# Designing a minibinder against endoribonuclease YbeY

A lone arginine on a loop stands out in this site on endoribonuclease YbeY from the Patescibacteria group. The site also includes a helix bearing lysine, leucine and tyrosine, and strands where phenylalanines lie beside a glutamate.

Target sequence: MSTISISHTIRNPWDTAGFEEIVRHILGPRYSVSIVLIGDTVAKKLNKQYRNKTSPANILTFPLTKNEAEIFLNVAGIKREAHRFGFTPSQHGRFLLIHGCLHLKGHTHGSTMERAEERALKKFAIR

Starting binder: MSEKEEAIKEVEELAEKYGVDLDDVYSEDNDAINIVKAFEAIDEKGGDSEDLDTLISILILFLFN

Predicted structure:
């Protein structure tokens, strides 16, 4: 049975409402994901040592197997960046998770990716 | 001793250096998450940048193996 886990390594809990729905909708019922909400220092150092040019800032995705991944979200970076997208921090967190999941599914930049992001945003991120 | 076992011992040594009790920190059945938690605890204790970079190298080992 597939597992979606959400863990915090930071002191203050982050609002993860809708994360499980997003993962299940985009990746399907058999994809296992560990989502880890991390601090700025570990995120910056991890990003420096591991580069993924197809991921947005403040999210790092690590495919482990065909149906397993770990996703790291930099909460401090999300808070700093949200207003640039016209989002609350919670909305921006959901936006980044959507993008990360579409990346894991194999979408690339282009009109297909934009349409998938638009549909997912309407469903999950702006509510 | 495997590469992962050596890395776990190195995390333990770094925790001891900074006075971090890993029994209070480790709470998951996922080594990568526990390494991030150790990183956060050591950073809070003023961990040197070189020691924090070592923890990131160890984390990457567990993420890709």
């Amino acid at each position: 049975m597939s597992t979606i886990s959400i863990s915090h390594t930071i002191r203050n809990p982050w609002d993860t409402a809708g994360f499980e729905e997003i993962v299940r909708h985009i990746l399907g019922p058999r994809y296992s994901v560990s989502i880890v909400l991390i601090g700025d220092t570990v995120a910056k150092k991890l990003n420096k040592q591991y580069r993924n040019k197809t991921s947005p800032a403040n999210i790092l995705t690590f495919p482990l197997t065909k149906n397993e991944a770990e996703i790291f979200l930099n909460v401090a970076g999300i808070k700093r960046e949200a207003h640039r997208f016209g989002f609350t921090p919670s909305q921006h967190g959901r936006f980044l998770l959507i993008h990360g999941c579409l990346h894991l599914k194999g979408h690339t930049h282009g009109s297909t990716m934009e349409r998938a992001e638009e549909r997912a945003l309407k469903k999950f991120a702006i509510r | 001793m495997s590469e992962k076992e050596e890395a776990i011992k190195e995390v333990e040594e770094l925790a001891e250096k900074y006075g971090v009790d890993l029994d209070d920190v480790y709470s998951e059945d996922n080594d990568a998450i526990n390494i991030v938690k150790a990183f956060e605890a050591i950073d809070e204790k003023g961990g040197d940048s070189e020691d924090l970079d070592t923890l990131i190298s160890i984390l990457i080992l567990f993420l890709f193996n």

All structures and binding outcomes here are computed predictions, and none comes from an experiment. Each mutant is built from, and compared with, the best design so far, called the template. Mutations are always in the binder.

## 1. A32Y

A32, on binder helix 2, only grazes target E70. What happens when it becomes tyrosine?

Result: Predicted affinity decreases, and A32 stays. The mutant has no reliable modelled placement, but a bulky ring may simply not fit here.

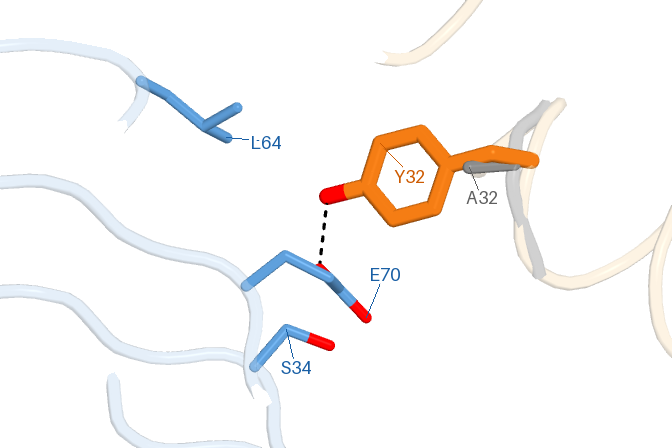
A32Y near target S34, L64 and E70, with the old side chain gray, the new one orange and target residues blue. Only one of the repeated predictions is pictured each time, with dashes for its possible hydrogen bonds; only those that persist from model to model count as bonds in the text.

## 2. E44M and L63F

E44, on helix 2, forms a salt bridge with target R11, while L63, on helix 3, rests against target F62, E70 and F72. How do methionine and phenylalanine compare?

Result: The pair is predicted to impair binding and is dropped. M44 hardly reaches R11, and F63 keeps E70 and F72 but loses F62. Either the missing charge pair or the altered packing could be responsible.

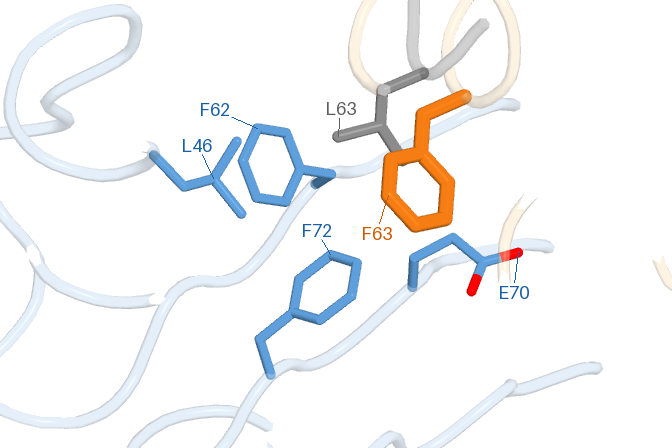
L63F with target L46, F62, E70 and F72.

## 3. I33Q

I33, on helix 2, lies against target strand residues S7 and V36. What does glutamine do here?

Result: I33Q is predicted to impair binding, so isoleucine remains. No dependable pose emerges, though a polar amide is plausibly a poor partner for the nonpolar V36.

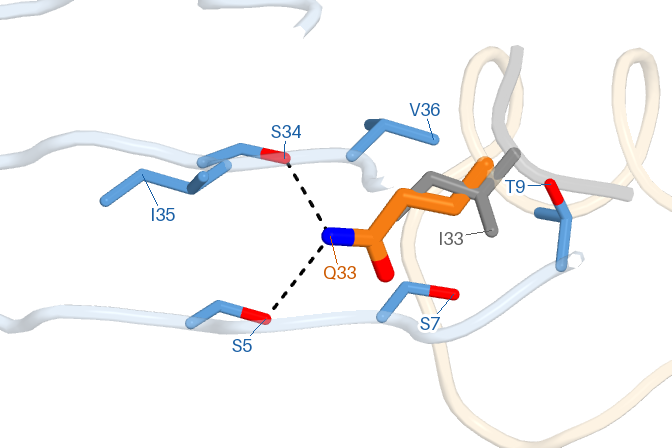
I33Q among target S5, S7, T9, S34, I35 and V36.

## 4. N30K, E40F, S49D and I56G

Hydrogen bonds link loop residue N30 to target E70, E40 to target T9 and the G39 backbone, and S49 to target K45. I56 sits against target K45, L46 and Q49. What follows from changing all four?

Result: Predicted affinity decreases sharply, and the template stands. The binder cannot be placed with confidence. Phenylalanine cannot make the hydrogen bonds of E40, and glycine removes packing and tends to loosen helices, but no single cause is isolated.

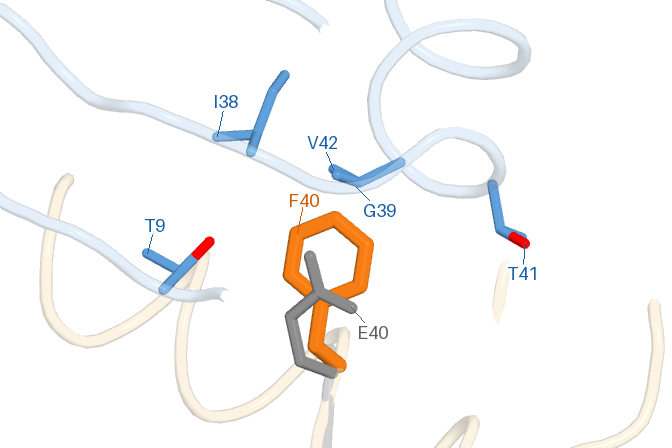
E40F, overlaid on the template's pose, with target T9, I38, G39, T41 and V42.

## 5. K37I

K37, on helix 2, leans on target T9. How does isoleucine fare in its place?

Result: Predicted affinity increases, and K37I joins the template. I37 still touches T9. Lysine had no salt bridge there, so a compact nonpolar side chain may better suit the threonine's methyl group.

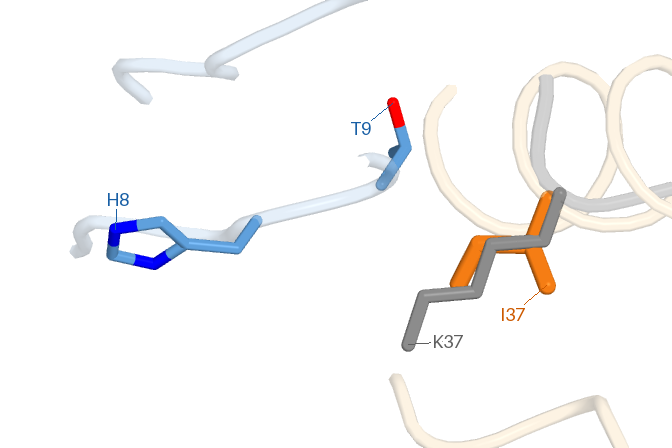
K37I beside target H8 and T9.

## 6. E44V and L63Q

E44 pairs with target R11, and L63 contacts target F62, E70 and F72. What if the first becomes nonpolar and the second polar?

Result: The mutations are predicted to impair binding greatly, and neither is kept. The pose is uncertain. Valine cannot form a salt bridge, and glutamine probably suits the aromatic patch poorly.

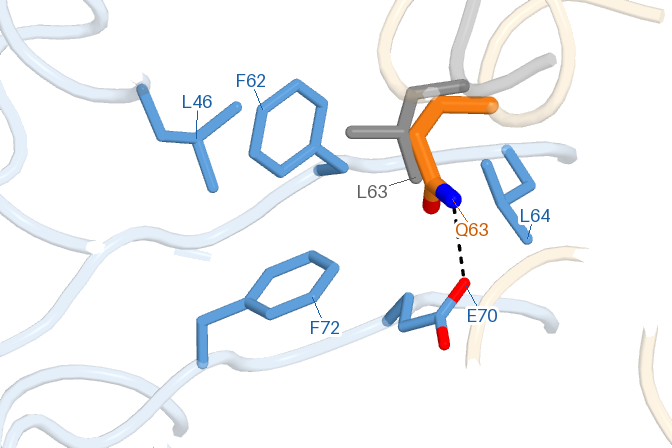
L63Q with target L46, F62, L64, E70 and F72.

## 7. N30R and D53W

N30 hydrogen-bonds to target E70. D53, on helix 3, makes a salt bridge with target K45 and a backbone hydrogen bond to target Q49. What do arginine and tryptophan bring?

Result: A large decrease in predicted affinity leaves the template as it was. Without a trustworthy pose, lost charge pairing with K45 and crowding at either position are only possible explanations.

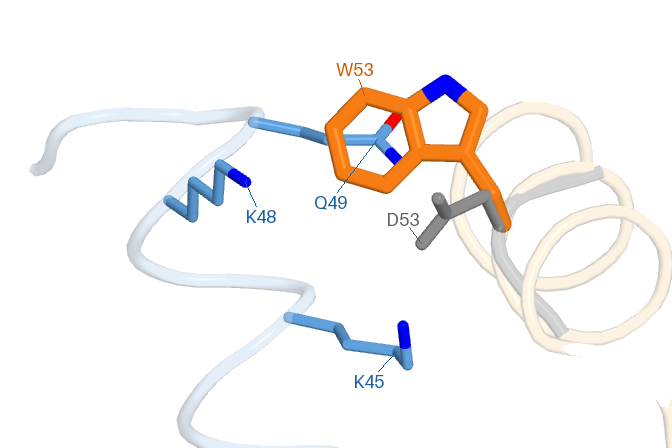
D53W, overlaid on the template's pose, with target K45, K48 and Q49.

## 8. I33Q and E44W

I33 touches target S7 and V36, and E44 pairs with target R11. How does glutamine at 33 behave alongside tryptophan at 44?

Result: Predicted affinity decreases steeply, and both mutations are discarded. No convincing complex is modelled. I33Q was already unfavorable alone in the earlier template, and removing the acid beside R11 may add to the cost.

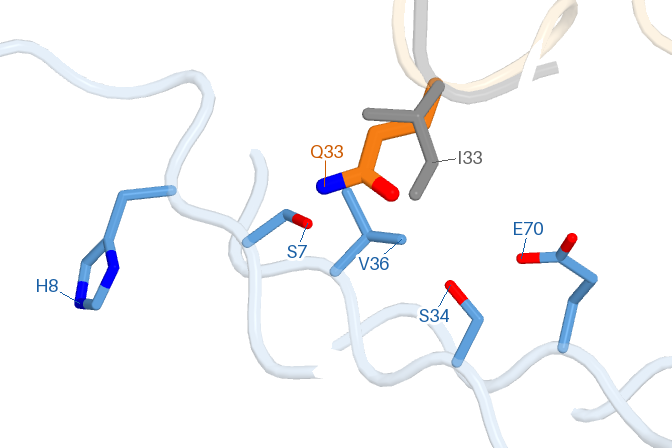
I33Q, overlaid on the template's pose, with target S7, H8, S34, V36 and E70.

## 9. D53L and I60F

On helix 3, D53 engages target K45 and Q49, while I60 meets target L46 and Q49. What is the effect of leucine and phenylalanine?

Result: This mutant is predicted to impair binding severely and is set aside. Its placement is unresolved. As in mutant 7, K45 loses an acidic partner, although the rigid ring at 60 could also fit badly.

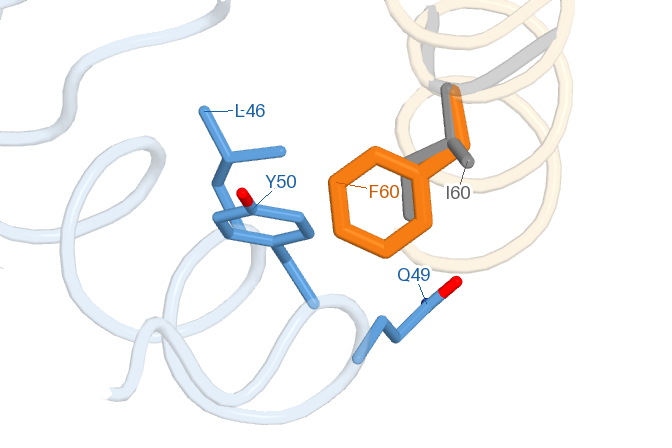
I60F, overlaid on the template's pose, with target L46, Q49 and Y50.

## 10. L63A and F64W

L63 covers target F62, E70 and F72, and its neighbor F64 lies against target Y50 and F62. What if one shrinks while the other grows?

Result: Predicted affinity decreases greatly, so the template is unchanged. A63 makes no lasting target contact, whereas W64 retains Y50 and F62. This suggests that lost leucine packing matters, though tryptophan may carry its own cost.

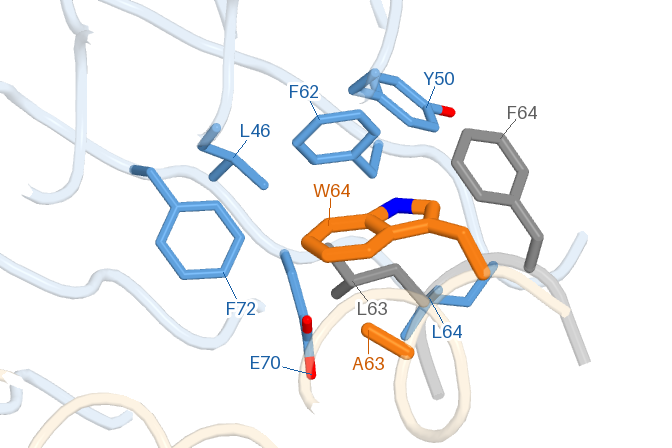
L63A and F64W with target L46, Y50, F62, L64, E70 and F72.

## 11. A41R and I56T

A41, on helix 2, has no consistent target contact, while I56, on helix 3, touches target V42, K45, L46 and Q49. How do arginine and threonine perform?

Result: Together they are predicted to improve binding, and both enter the template. R41 hydrogen-bonds to the backbone of target T9 and lies against target R11 despite their like charges. T56 keeps the old contacts except V42.

Elsewhere, binder V36 gains contact with target I38, E40 gains a hydrogen bond to T9, and E44 settles against R11. A closer fit to the target loop may explain the gain, with E44 perhaps offsetting the repulsion, but neither mutation is tested alone.

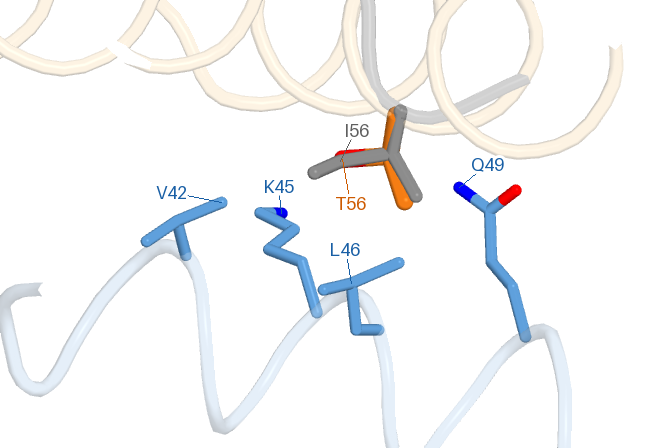
I56T with target V42, K45, L46 and Q49.

## 12. D43I

In this template, D43 on helix 2 both touches and hydrogen-bonds to target T41. What changes with isoleucine?

Result: Predicted affinity decreases, and D43 is retained. I43 touches T41 but cannot bond to its hydroxyl. The binder also loses the N30 hydrogen bond to target E70, V36 packing with target I38 and F39 packing with T41, suggesting that aspartate helps position the helix.

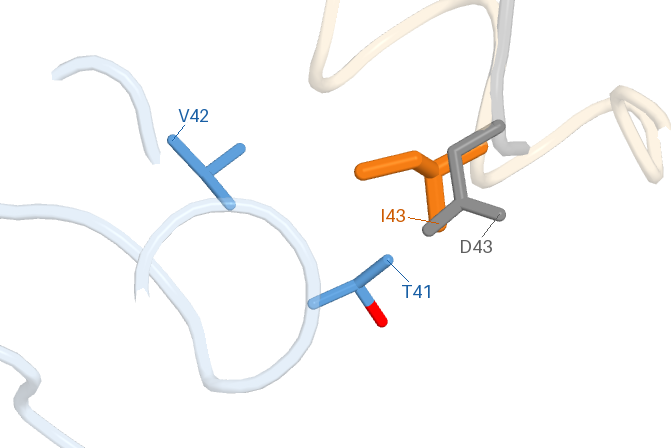
D43I beside target T41 and V42.

## 13. A7G

A7, on helix 1, makes no sustained contact with the target. Does glycine make a difference?

Result: Predicted affinity is about the same, and A7 stays. G7 is also away from the interface, which probably explains the indifference.

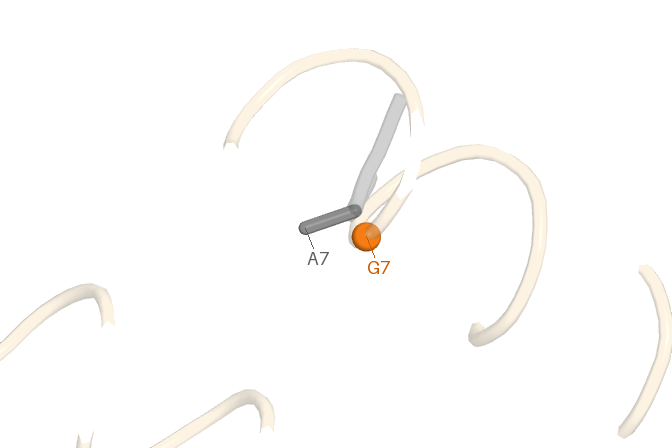
A7G, with no target residue near enough to draw.

## 14. I60L

I60 rests on target L46 and Q49. What does its isomer leucine do?

Result: Predicted binding is essentially unchanged, so the template keeps I60. L60 additionally reaches target Y50 and F62, and the contacts do not explain why this brings no gain.

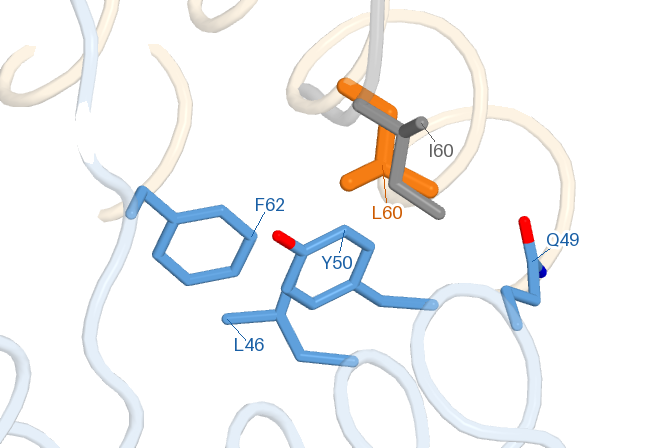
I60L with target L46, Q49, Y50 and F62.

## 15. D24E

D24, in a binder loop, has no regular target partner. What comes of lengthening it to glutamate?

Result: Predicted affinity holds roughly level, and the template is kept. E24 forms a salt bridge with target R11, but the cost of ordering a flexible side chain may cancel the benefit.

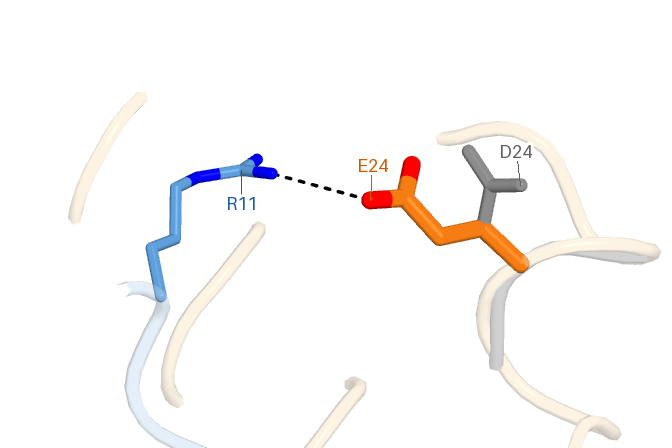
D24E beside target R11.

## 16. D24E, I33V, S49D and I60L

D24 lacks a stable contact, I33 meets target S7 and V36, S49 hydrogen-bonds to target K45, and I60 touches target L46 and Q49. How do these mutations act together?

Result: The combination is predicted to improve binding and becomes the template. E24 forms a salt bridge with target R11, and D49 with K45. V33 keeps the isoleucine's partners, L60 adds target Y50 and F62, and binder N30 gains a hydrogen bond to target S34.

D24E and I60L were neutral alone, so the gain may come from I33V, S49D or several small effects combined. S49D also appeared in mutant 4, which suggests that its companions caused that loss.

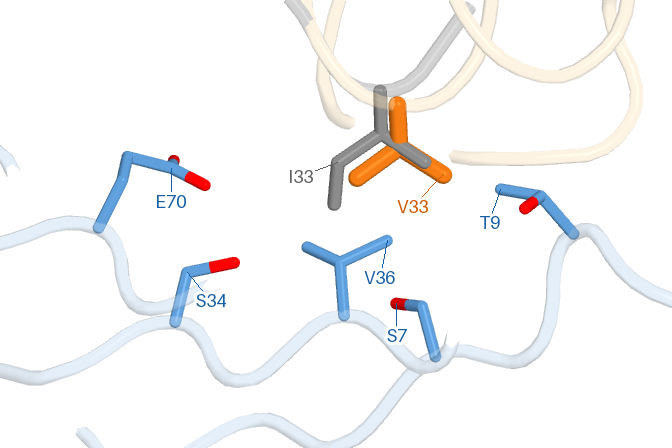
I33V with target S7, T9, S34, V36 and E70.

## What this target wants from a binder

Mutant 16 is the best design overall, carrying D24E, I33V, K37I, A41R, S49D, I56T and I60L. Its interface is confidently modelled, and its predicted affinity is far above that of the starting binder.

Final binder: MSEKEEAIKEVEELAEKYGVDLDEVYSEDNDAVNIVIAFERIDEKGGDDEDLDTLTSILLLFLFN

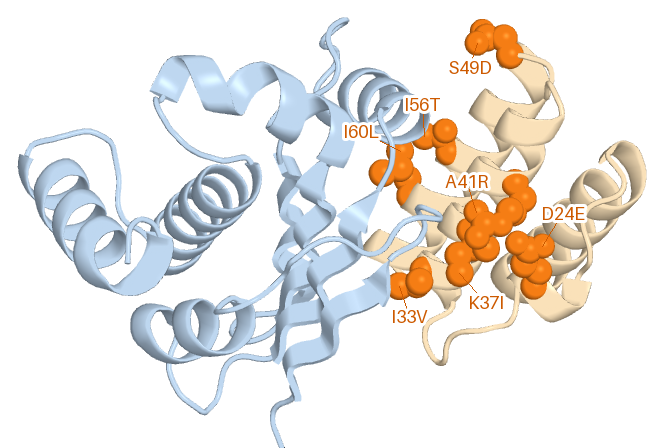
The final complex, with the target pale blue, the binder pale orange and side chains that differ from the start as orange spheres.

On binder helix 3, the predictions favor nonpolar packing against target L46, Y50, F62 and F72, supplied by L59, leucine or isoleucine at 60, L63 and F64. Acids at 49 and 53 complement target K45, and threonine is accommodated at 56.

On helix 2, they favor branched nonpolar side chains at 33, facing target S7 and V36, and at 37, facing target T9. Binder E40, R41 and D43 supply hydrogen bonds around target T9, G39 and T41, while E44 and loop residue E24 pair with target R11.

The predictions argue most directly against tyrosine at 32, glutamine at 33 and isoleucine at 43. Replacing N30, E40, E44, D53 or L63, or introducing G56, F60 or W64, also looks unfavorable, although that evidence comes only from combined mutations.